The starting design is a 64-residue minibinder that lays two helices against its target, a response regulator receiver domain-containing protein from Thermosporothrix.

Target: MRLVMVIDHSLITRKIVKISLSRAGYDVVTFADCIQAYKRINETPPDLLLIGTEFEGMNGYEFAHLLRAHPEFANLPLLFLARRGGLVERFKARMAGGVGIVTKPLIVRELVAQVQKVLDERAEHPLADLPTTHLPSIPDNTENTQ

Starting design: QEEEEEESPEEILAELEEQRALLIEILDDLMREHDENGEDDPDYYEQIEELRRRIAEVERAISA

Predicted starting complex, target first:
Amino acid sequence: MRLVMVIDHSLITRKIVKISLSRAGYDVVTFADCIQAYKRINETPPDLLLIGTEFEGMNGYEFAHLLRAHPEFANLPLLFLARRGGLVERFKARMAGGVGIVTKPLIVRELVAQVQKVLDERAEHPLADLPTTHLPSIPDNTENTQ
Amino acid sequence: QEEEEEESPEEILAELEEQRALLIEILDDLMREHDENGEDDPDYYEQIEELRRRIAEVERAISA
């Protein structure tokens, strides 16, 4: 139940994530490109997806939009791996449906802490993150445009 | 605004040493994989150079 997937062009990034999170007790799978990752997500969805933002062809934000088009993955937690984590980048990540950013260069303690935080929050509300016609949120989310 | 976290110099050094050890481990793994496969991959040399650059940066931070 603790499968983390990382998609990043950088082999160094993938190795850092693989080693760091495996030592923290997570199962980790890595991919260099989104196409192979997408196939694996359809076979065995992860509990958390780490997506780099710098790919040739399709960037991580575009891949997130592709995933969100599938109801099965609409609530899959996403963290973006980016060189910058300022307000602009956090806004972009949020608009693409991510829950946050981990900044590069990756620092082991920060990476593990953010991953644990996201997964702990999902464990607290396992059904609230699933695609539904009614999403719990702040008061008065009962009848809007949804 | 109240959230000022001051890592002690010892904690900062420990993080830097941990990061250095990880980067060296990755460098060693990459070199070993290249020797075993016998491929002459242009990406290999760029990755080695990037790892060495990052290690040097961490080592400078340790010495500062």

On the binder's first helix, Leu22 and Ile26 rest against target Ile19, Gln19 hydrogen-bonds to the backbone of target Leu106, and Glu25 and Glu33 form salt bridges with target Arg23 and Lys15. Its second helix covers target Leu11 and Ile12. Every structure here is a prediction, and every outcome is inferred from those structures without measurement. Each trial edits the best design so far, called the reference.

Q: What happens with I26L in the first helix and Q47D in the second?

A: The pair comes out far behind in the prediction. Binder Ile26 lies against target Lys15, Ile16 and Ile19, and Gln47 against target Leu11, but the variant has no reliable placement. Leucine's different branching or aspartate's charge beside a greasy residue could be responsible.

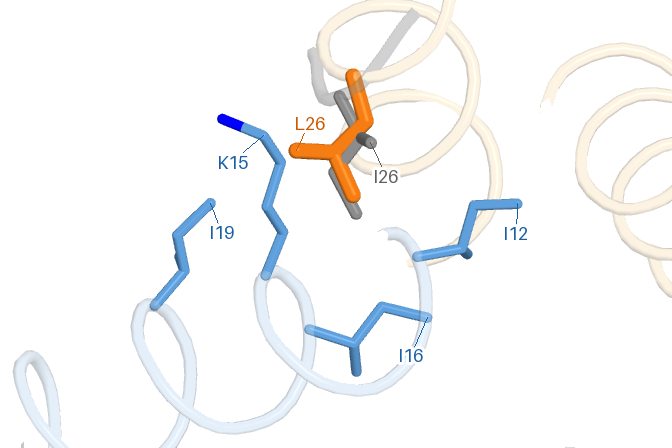
I26L beside target Ile12, Lys15, Ile16 and Ile19, with the old side chain gray, the new one orange and target residues blue. In every panel, a dashed line is a polar contact in that particular model; the text goes by what most predictions agree on, which may be fewer bonds.

Q: How do L23M, L30F and Q47M fare together?

A: They fall far behind. In the reference, binder Leu23 grazes target Ile16, Leu30 grazes target Leu11, and Gln47 rests on that same leucine. Longer or bulkier hydrophobic side chains might fill these gaps, yet no convincing complex emerges, and the trial cannot separate the edits.

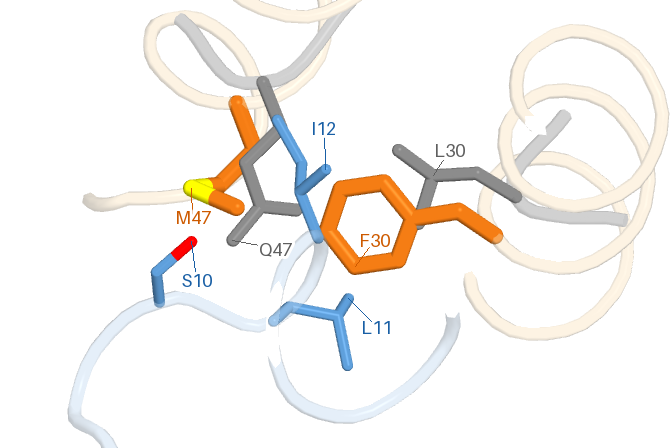
Q47M and L30F near target Ser10, Leu11 and Ile12.

Q: What does reversing a charge in the second helix, R54E, do?

A: It comes out behind in the prediction. Binder Arg54 only brushes target Ile16 and Pro105, and with glutamate the binding arrangement becomes uncertain. A negative charge may be poorly suited to this nonpolar spot.

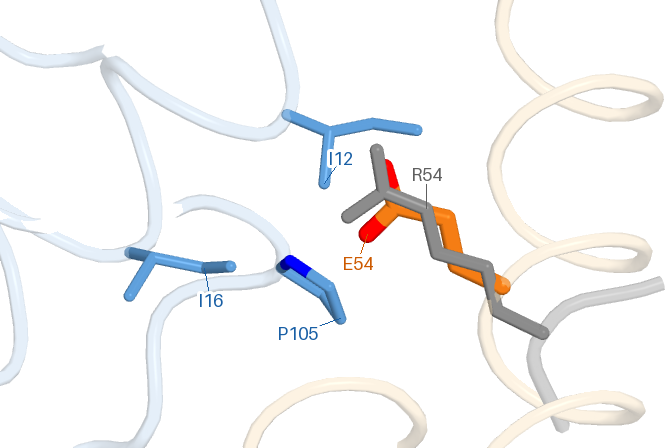
R54E near target Ile12, Ile16 and Pro105.

Q: What about L30F alone?

A: The prediction puts it far behind. Binder Leu30's light touch on target Leu11 gives way to a complex that cannot be modelled with confidence, perhaps because the rigid ring does not fit. This edit could by itself account for the earlier triple's result.

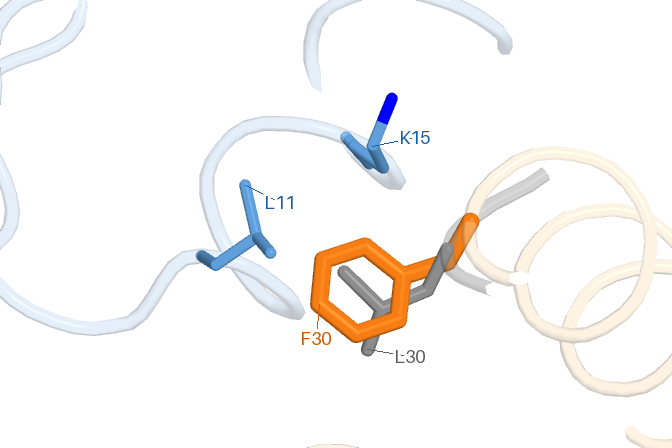
L30F beside target Leu11 and Lys15.

Q: How does R54Q compare with the reference?

A: It comes out ahead and is carried forward. Where arginine only skimmed target Ile16 and Pro105, binder Gln54 settles against Pro105. Glutamine and glutamate are nearly the same size, so their opposite outcomes suggest that a neutral side chain suits this spot.

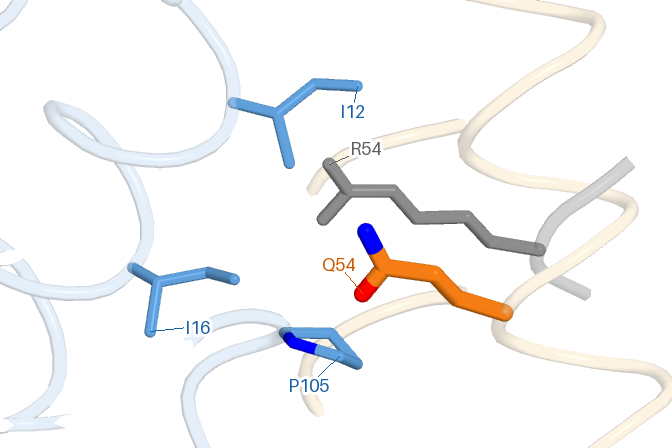
R54Q near target Ile12, Ile16 and Pro105.

Q: What follows from E7L and S8T in the opening loop, with E50D in the second helix?

A: This variant lands far behind. In the reference, binder Glu7 just reaches target Arg109, Ser8 has no lasting contact, and Glu50 lies on target Ile12. The variant finds no dependable position. Aspartate may bring its charge too near the helix backbone to cover Ile12, though that edit is not isolated.

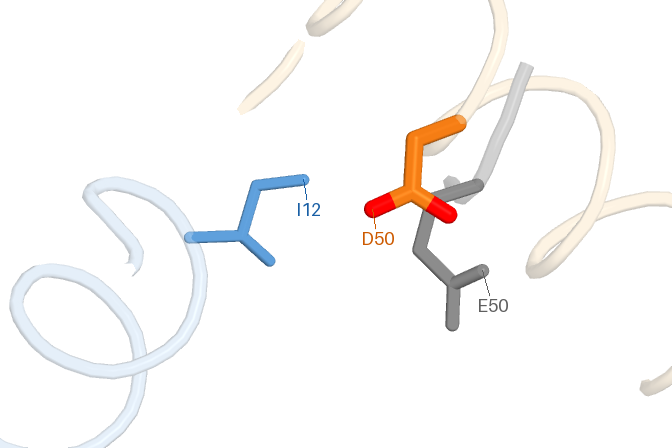
E50D beside target Ile12.

Q: Where do Q47M and Q54Y, both in the second helix, leave the design?

A: Far behind in the prediction. The binder's two glutamines sit against target Leu11 and Pro105, and replacing them leaves the docking unresolved. Tyrosine could crowd the proline, or methionine could fit poorly at Leu11.

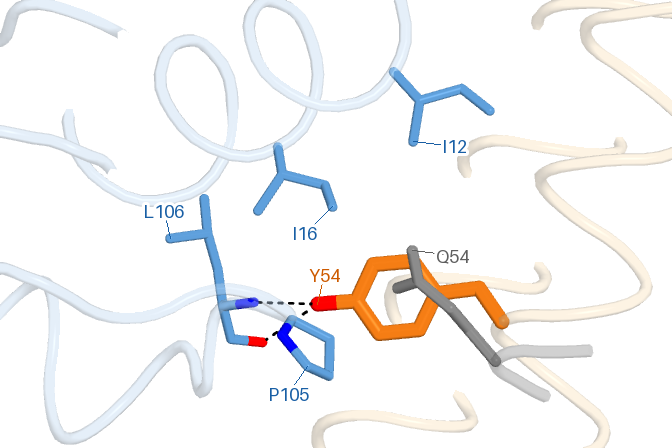
Q54Y near target Ile12, Ile16, Pro105 and Leu106.

Q: And Q19F with Q54V?

A: These also finish far behind, with no trustworthy complex. Binder Gln19 hydrogen-bonds to the backbone of target Leu106 and Val108 while leaning on Ile107, and phenylalanine cannot make those bonds. That is a plausible cause, but valine may also be too short to replace Gln54 at target Pro105.

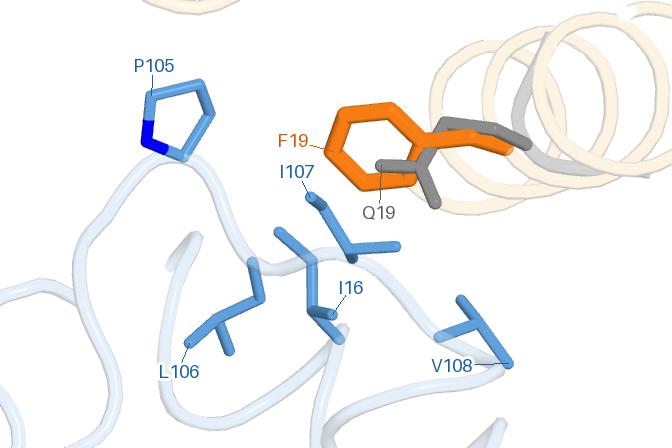
Q19F near target Ile16, Pro105, Leu106, Ile107 and Val108.

Q: What is the effect of E3A, L22V and Q47N, spread over the loop and both helices?

A: The trio comes out ahead, and all three edits join the reference. Binder position 3 makes no steady contact either way. Val22 keeps leucine's contacts with target Ile19 and Val108 but loses Ile16, while position 47 shifts from target Leu11 to Ile12. Binder Glu18 now meets target Val108, and Glu25 meets target Ile19. Shorter side chains may let the helices settle closer, though no single edit can take the credit.

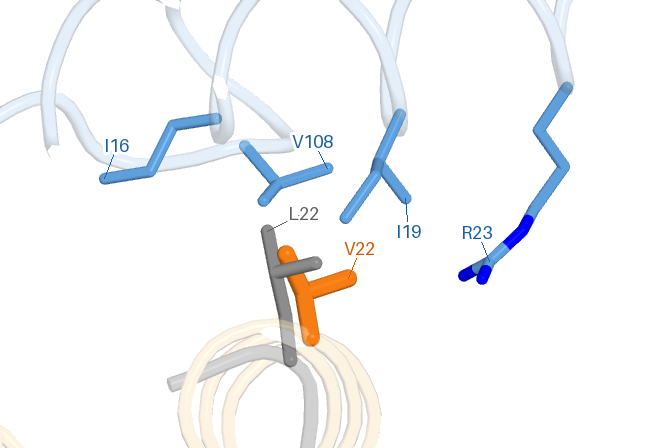
L22V among target Ile16, Ile19, Arg23 and Val108.

Q: How does I26A, in the middle of the first helix, turn out?

A: It moves ahead in the prediction and is kept. Binder Ile26 presses on target Lys15, Ile16 and Ile19, whereas alanine only grazes them. Meanwhile binder Val22 gains contact with target Ile16 and Arg23. Removing bulk seems to let the neighbouring turn fit better, and alanine also favors helices.

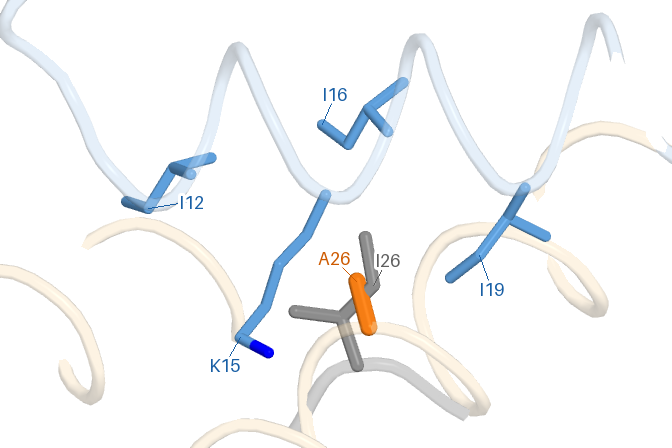
I26A facing target Ile12, Lys15, Ile16 and Ile19.

Q: What does E7L do by itself?

A: It comes out level and is not kept. Binder Glu7 has no steady partner in this reference, and leucine lies against target Arg109 without a clear benefit. This hints that the other edits caused the setback of its earlier combination, although the reference has since changed.

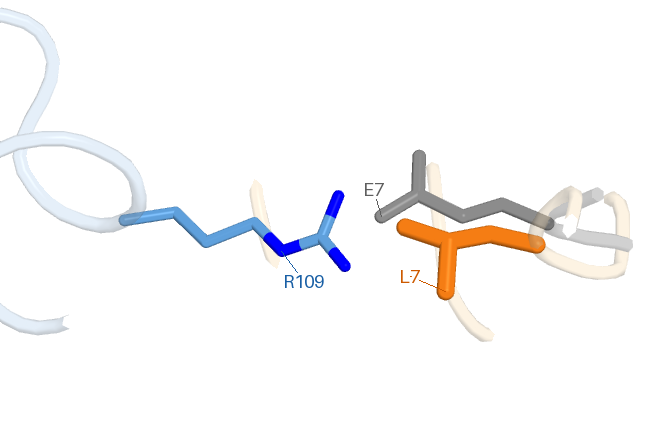
E7L beside target Arg109.

Q: How do Q19V, E25Q and N47W perform?

A: They come out far behind, without a credible placement. Valine removes binder Gln19's hydrogen bonds to the target backbone, glutamine removes the charge that pairs Glu25 with target Arg23, and tryptophan puts a large ring where Asn47 meets target Ile12. Any of these could be costly.

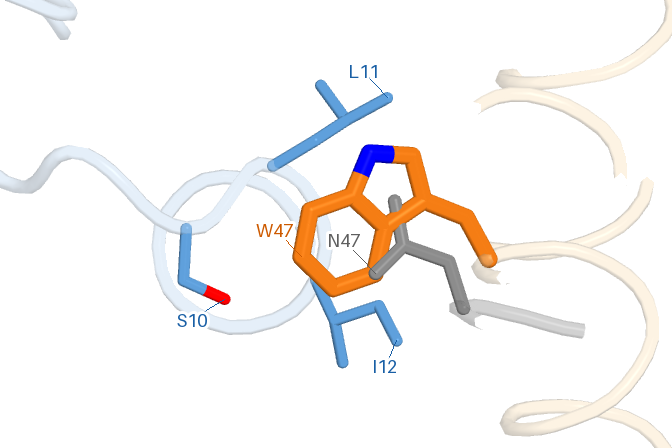
N47W near target Ser10, Leu11 and Ile12.

Q: What comes of A21S and L30I in the first helix?

A: The prediction places them ahead, and both enter the reference. Binder Ser21 hydrogen-bonds to target Arg23, which alanine only brushed. Ile30 keeps leucine's contact with target Lys15 and adds Leu11. Binder Glu18 trades target Val108 for a salt bridge with Arg23, and Val22 picks up target Ser20. Both better pairing of the arginine and snugger packing may contribute.

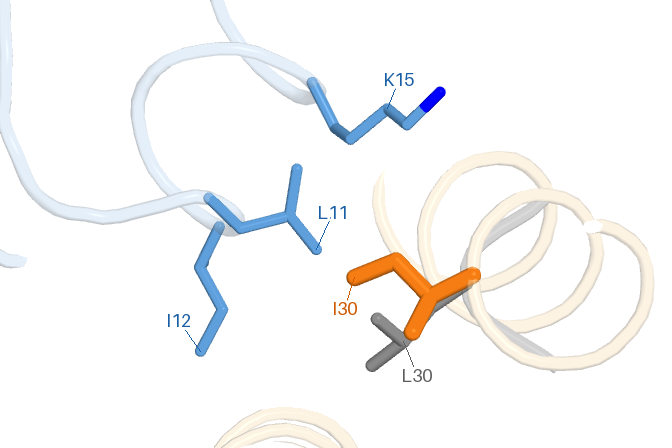
L30I beside target Leu11, Ile12 and Lys15.

Q: What does lengthening an acidic side chain with D29E do?

A: The result is about even, so aspartate stays. Binder Asp29 already rests on target Lys15, and glutamate adds a salt bridge to it. Exposed charge pairs often yield little because water competes for them, which may apply here.

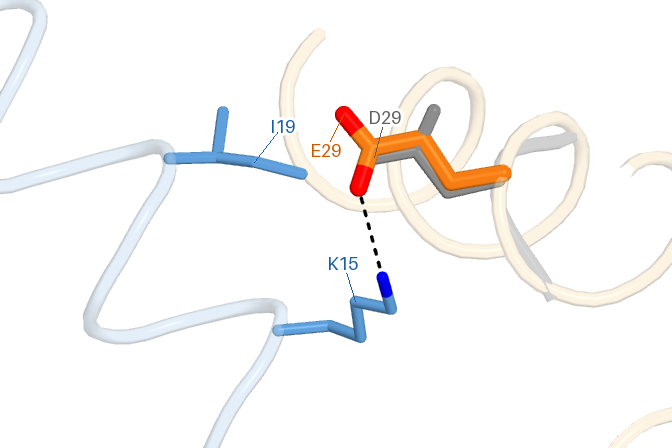
D29E near target Lys15 and Ile19.

Q: And shortening one, with E46D in the second helix?

A: It ties with the reference and is dropped. Neither side chain at binder position 46 holds a contact with the target, and the charge is unchanged, so little difference is expected.

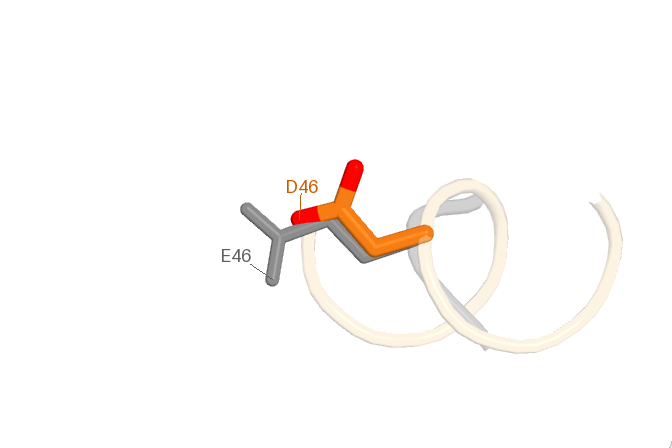
E46D, with no target residue close enough to be drawn.

Q: How does D43H, also in the second helix, fare?

A: It is neither ahead nor behind, and the reference stands. Binder Asp43 lightly touches target His9, while histidine makes no lasting contact. That touch appears to matter little.

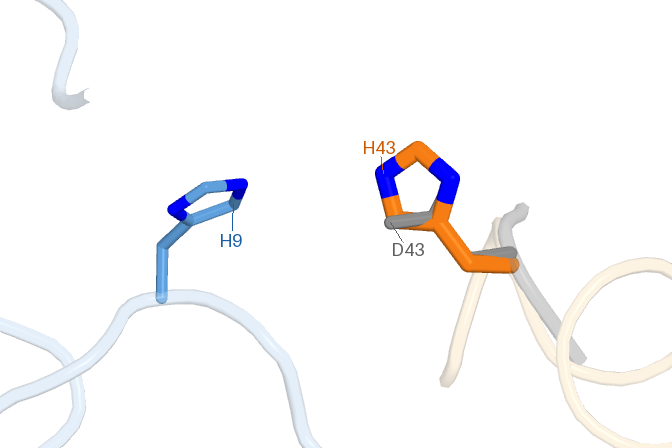
D43H near target His9.

Q: What happens with E15D, V22N and N47I?

A: The variant falls far behind in the prediction, and its position on the target is uncertain. Aspartate shortens binder Glu15, which forms a salt bridge with target Arg109. Asparagine puts a polar amide where Val22 nestles among target Ile16, Ile19, Ser20, Arg23 and Val108, and isoleucine replaces Asn47 at target Ile12. Burying the amide is a likely penalty, but the edits are not tested separately.

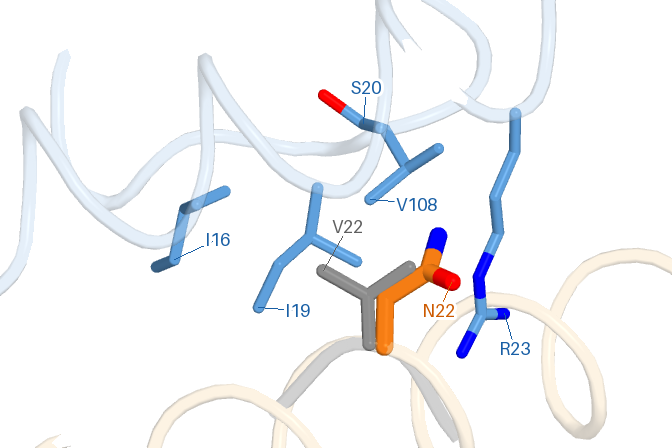
V22N, with the variant laid onto the earlier design's pose, among target Ile16, Ile19, Ser20, Arg23 and Val108.

The best design overall carries E3A, A21S, L22V, I26A, L30I, Q47N and R54Q. It comes out far ahead of the start, with a confidently predicted interface.

Final design: QEAEEEESPEEILAELEEQRSVLIEALDDIMREHDENGEDDPDYYENIEELRRQIAEVERAISA

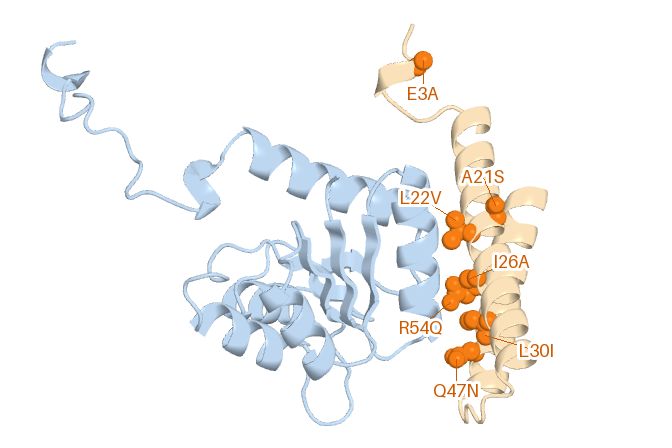
The whole final complex, with the target pale blue, the binder pale orange and the side chains that differ from the start as orange spheres.

On the target's hydrophobic face, the predictions favor compact side chains. Binder Val22 sits centrally against target Ile16, Ile19 and Val108, helped by a small alanine at binder position 26. Binder Leu23 covers target Ile16, Ile30 meets target Leu11 and Lys15, and Asn47, Glu50 and Leu51 cover target Ile12. At binder position 54, neutral glutamine is preferred to arginine or glutamate.

Around that face, the predicted complex relies on polar partners. Binder Gln19 bonds to the backbone of target Leu106 and Val108. Binder Glu18, Ser21 and Glu25 engage target Arg23, Glu33 pairs with target Lys15, and Glu15 and Glu7 pair with target Arg109, though position 7 tolerates leucine.

The clearest things to avoid in the binder are phenylalanine at position 30 and glutamate at 54. Replacing Gln19 with a hydrophobic residue, making position 22 polar or putting a large hydrophobic residue at 47 also looks unfavorable, though those edits appear only in combinations. Extra contacts at the rim bring no clear predicted gain on their own.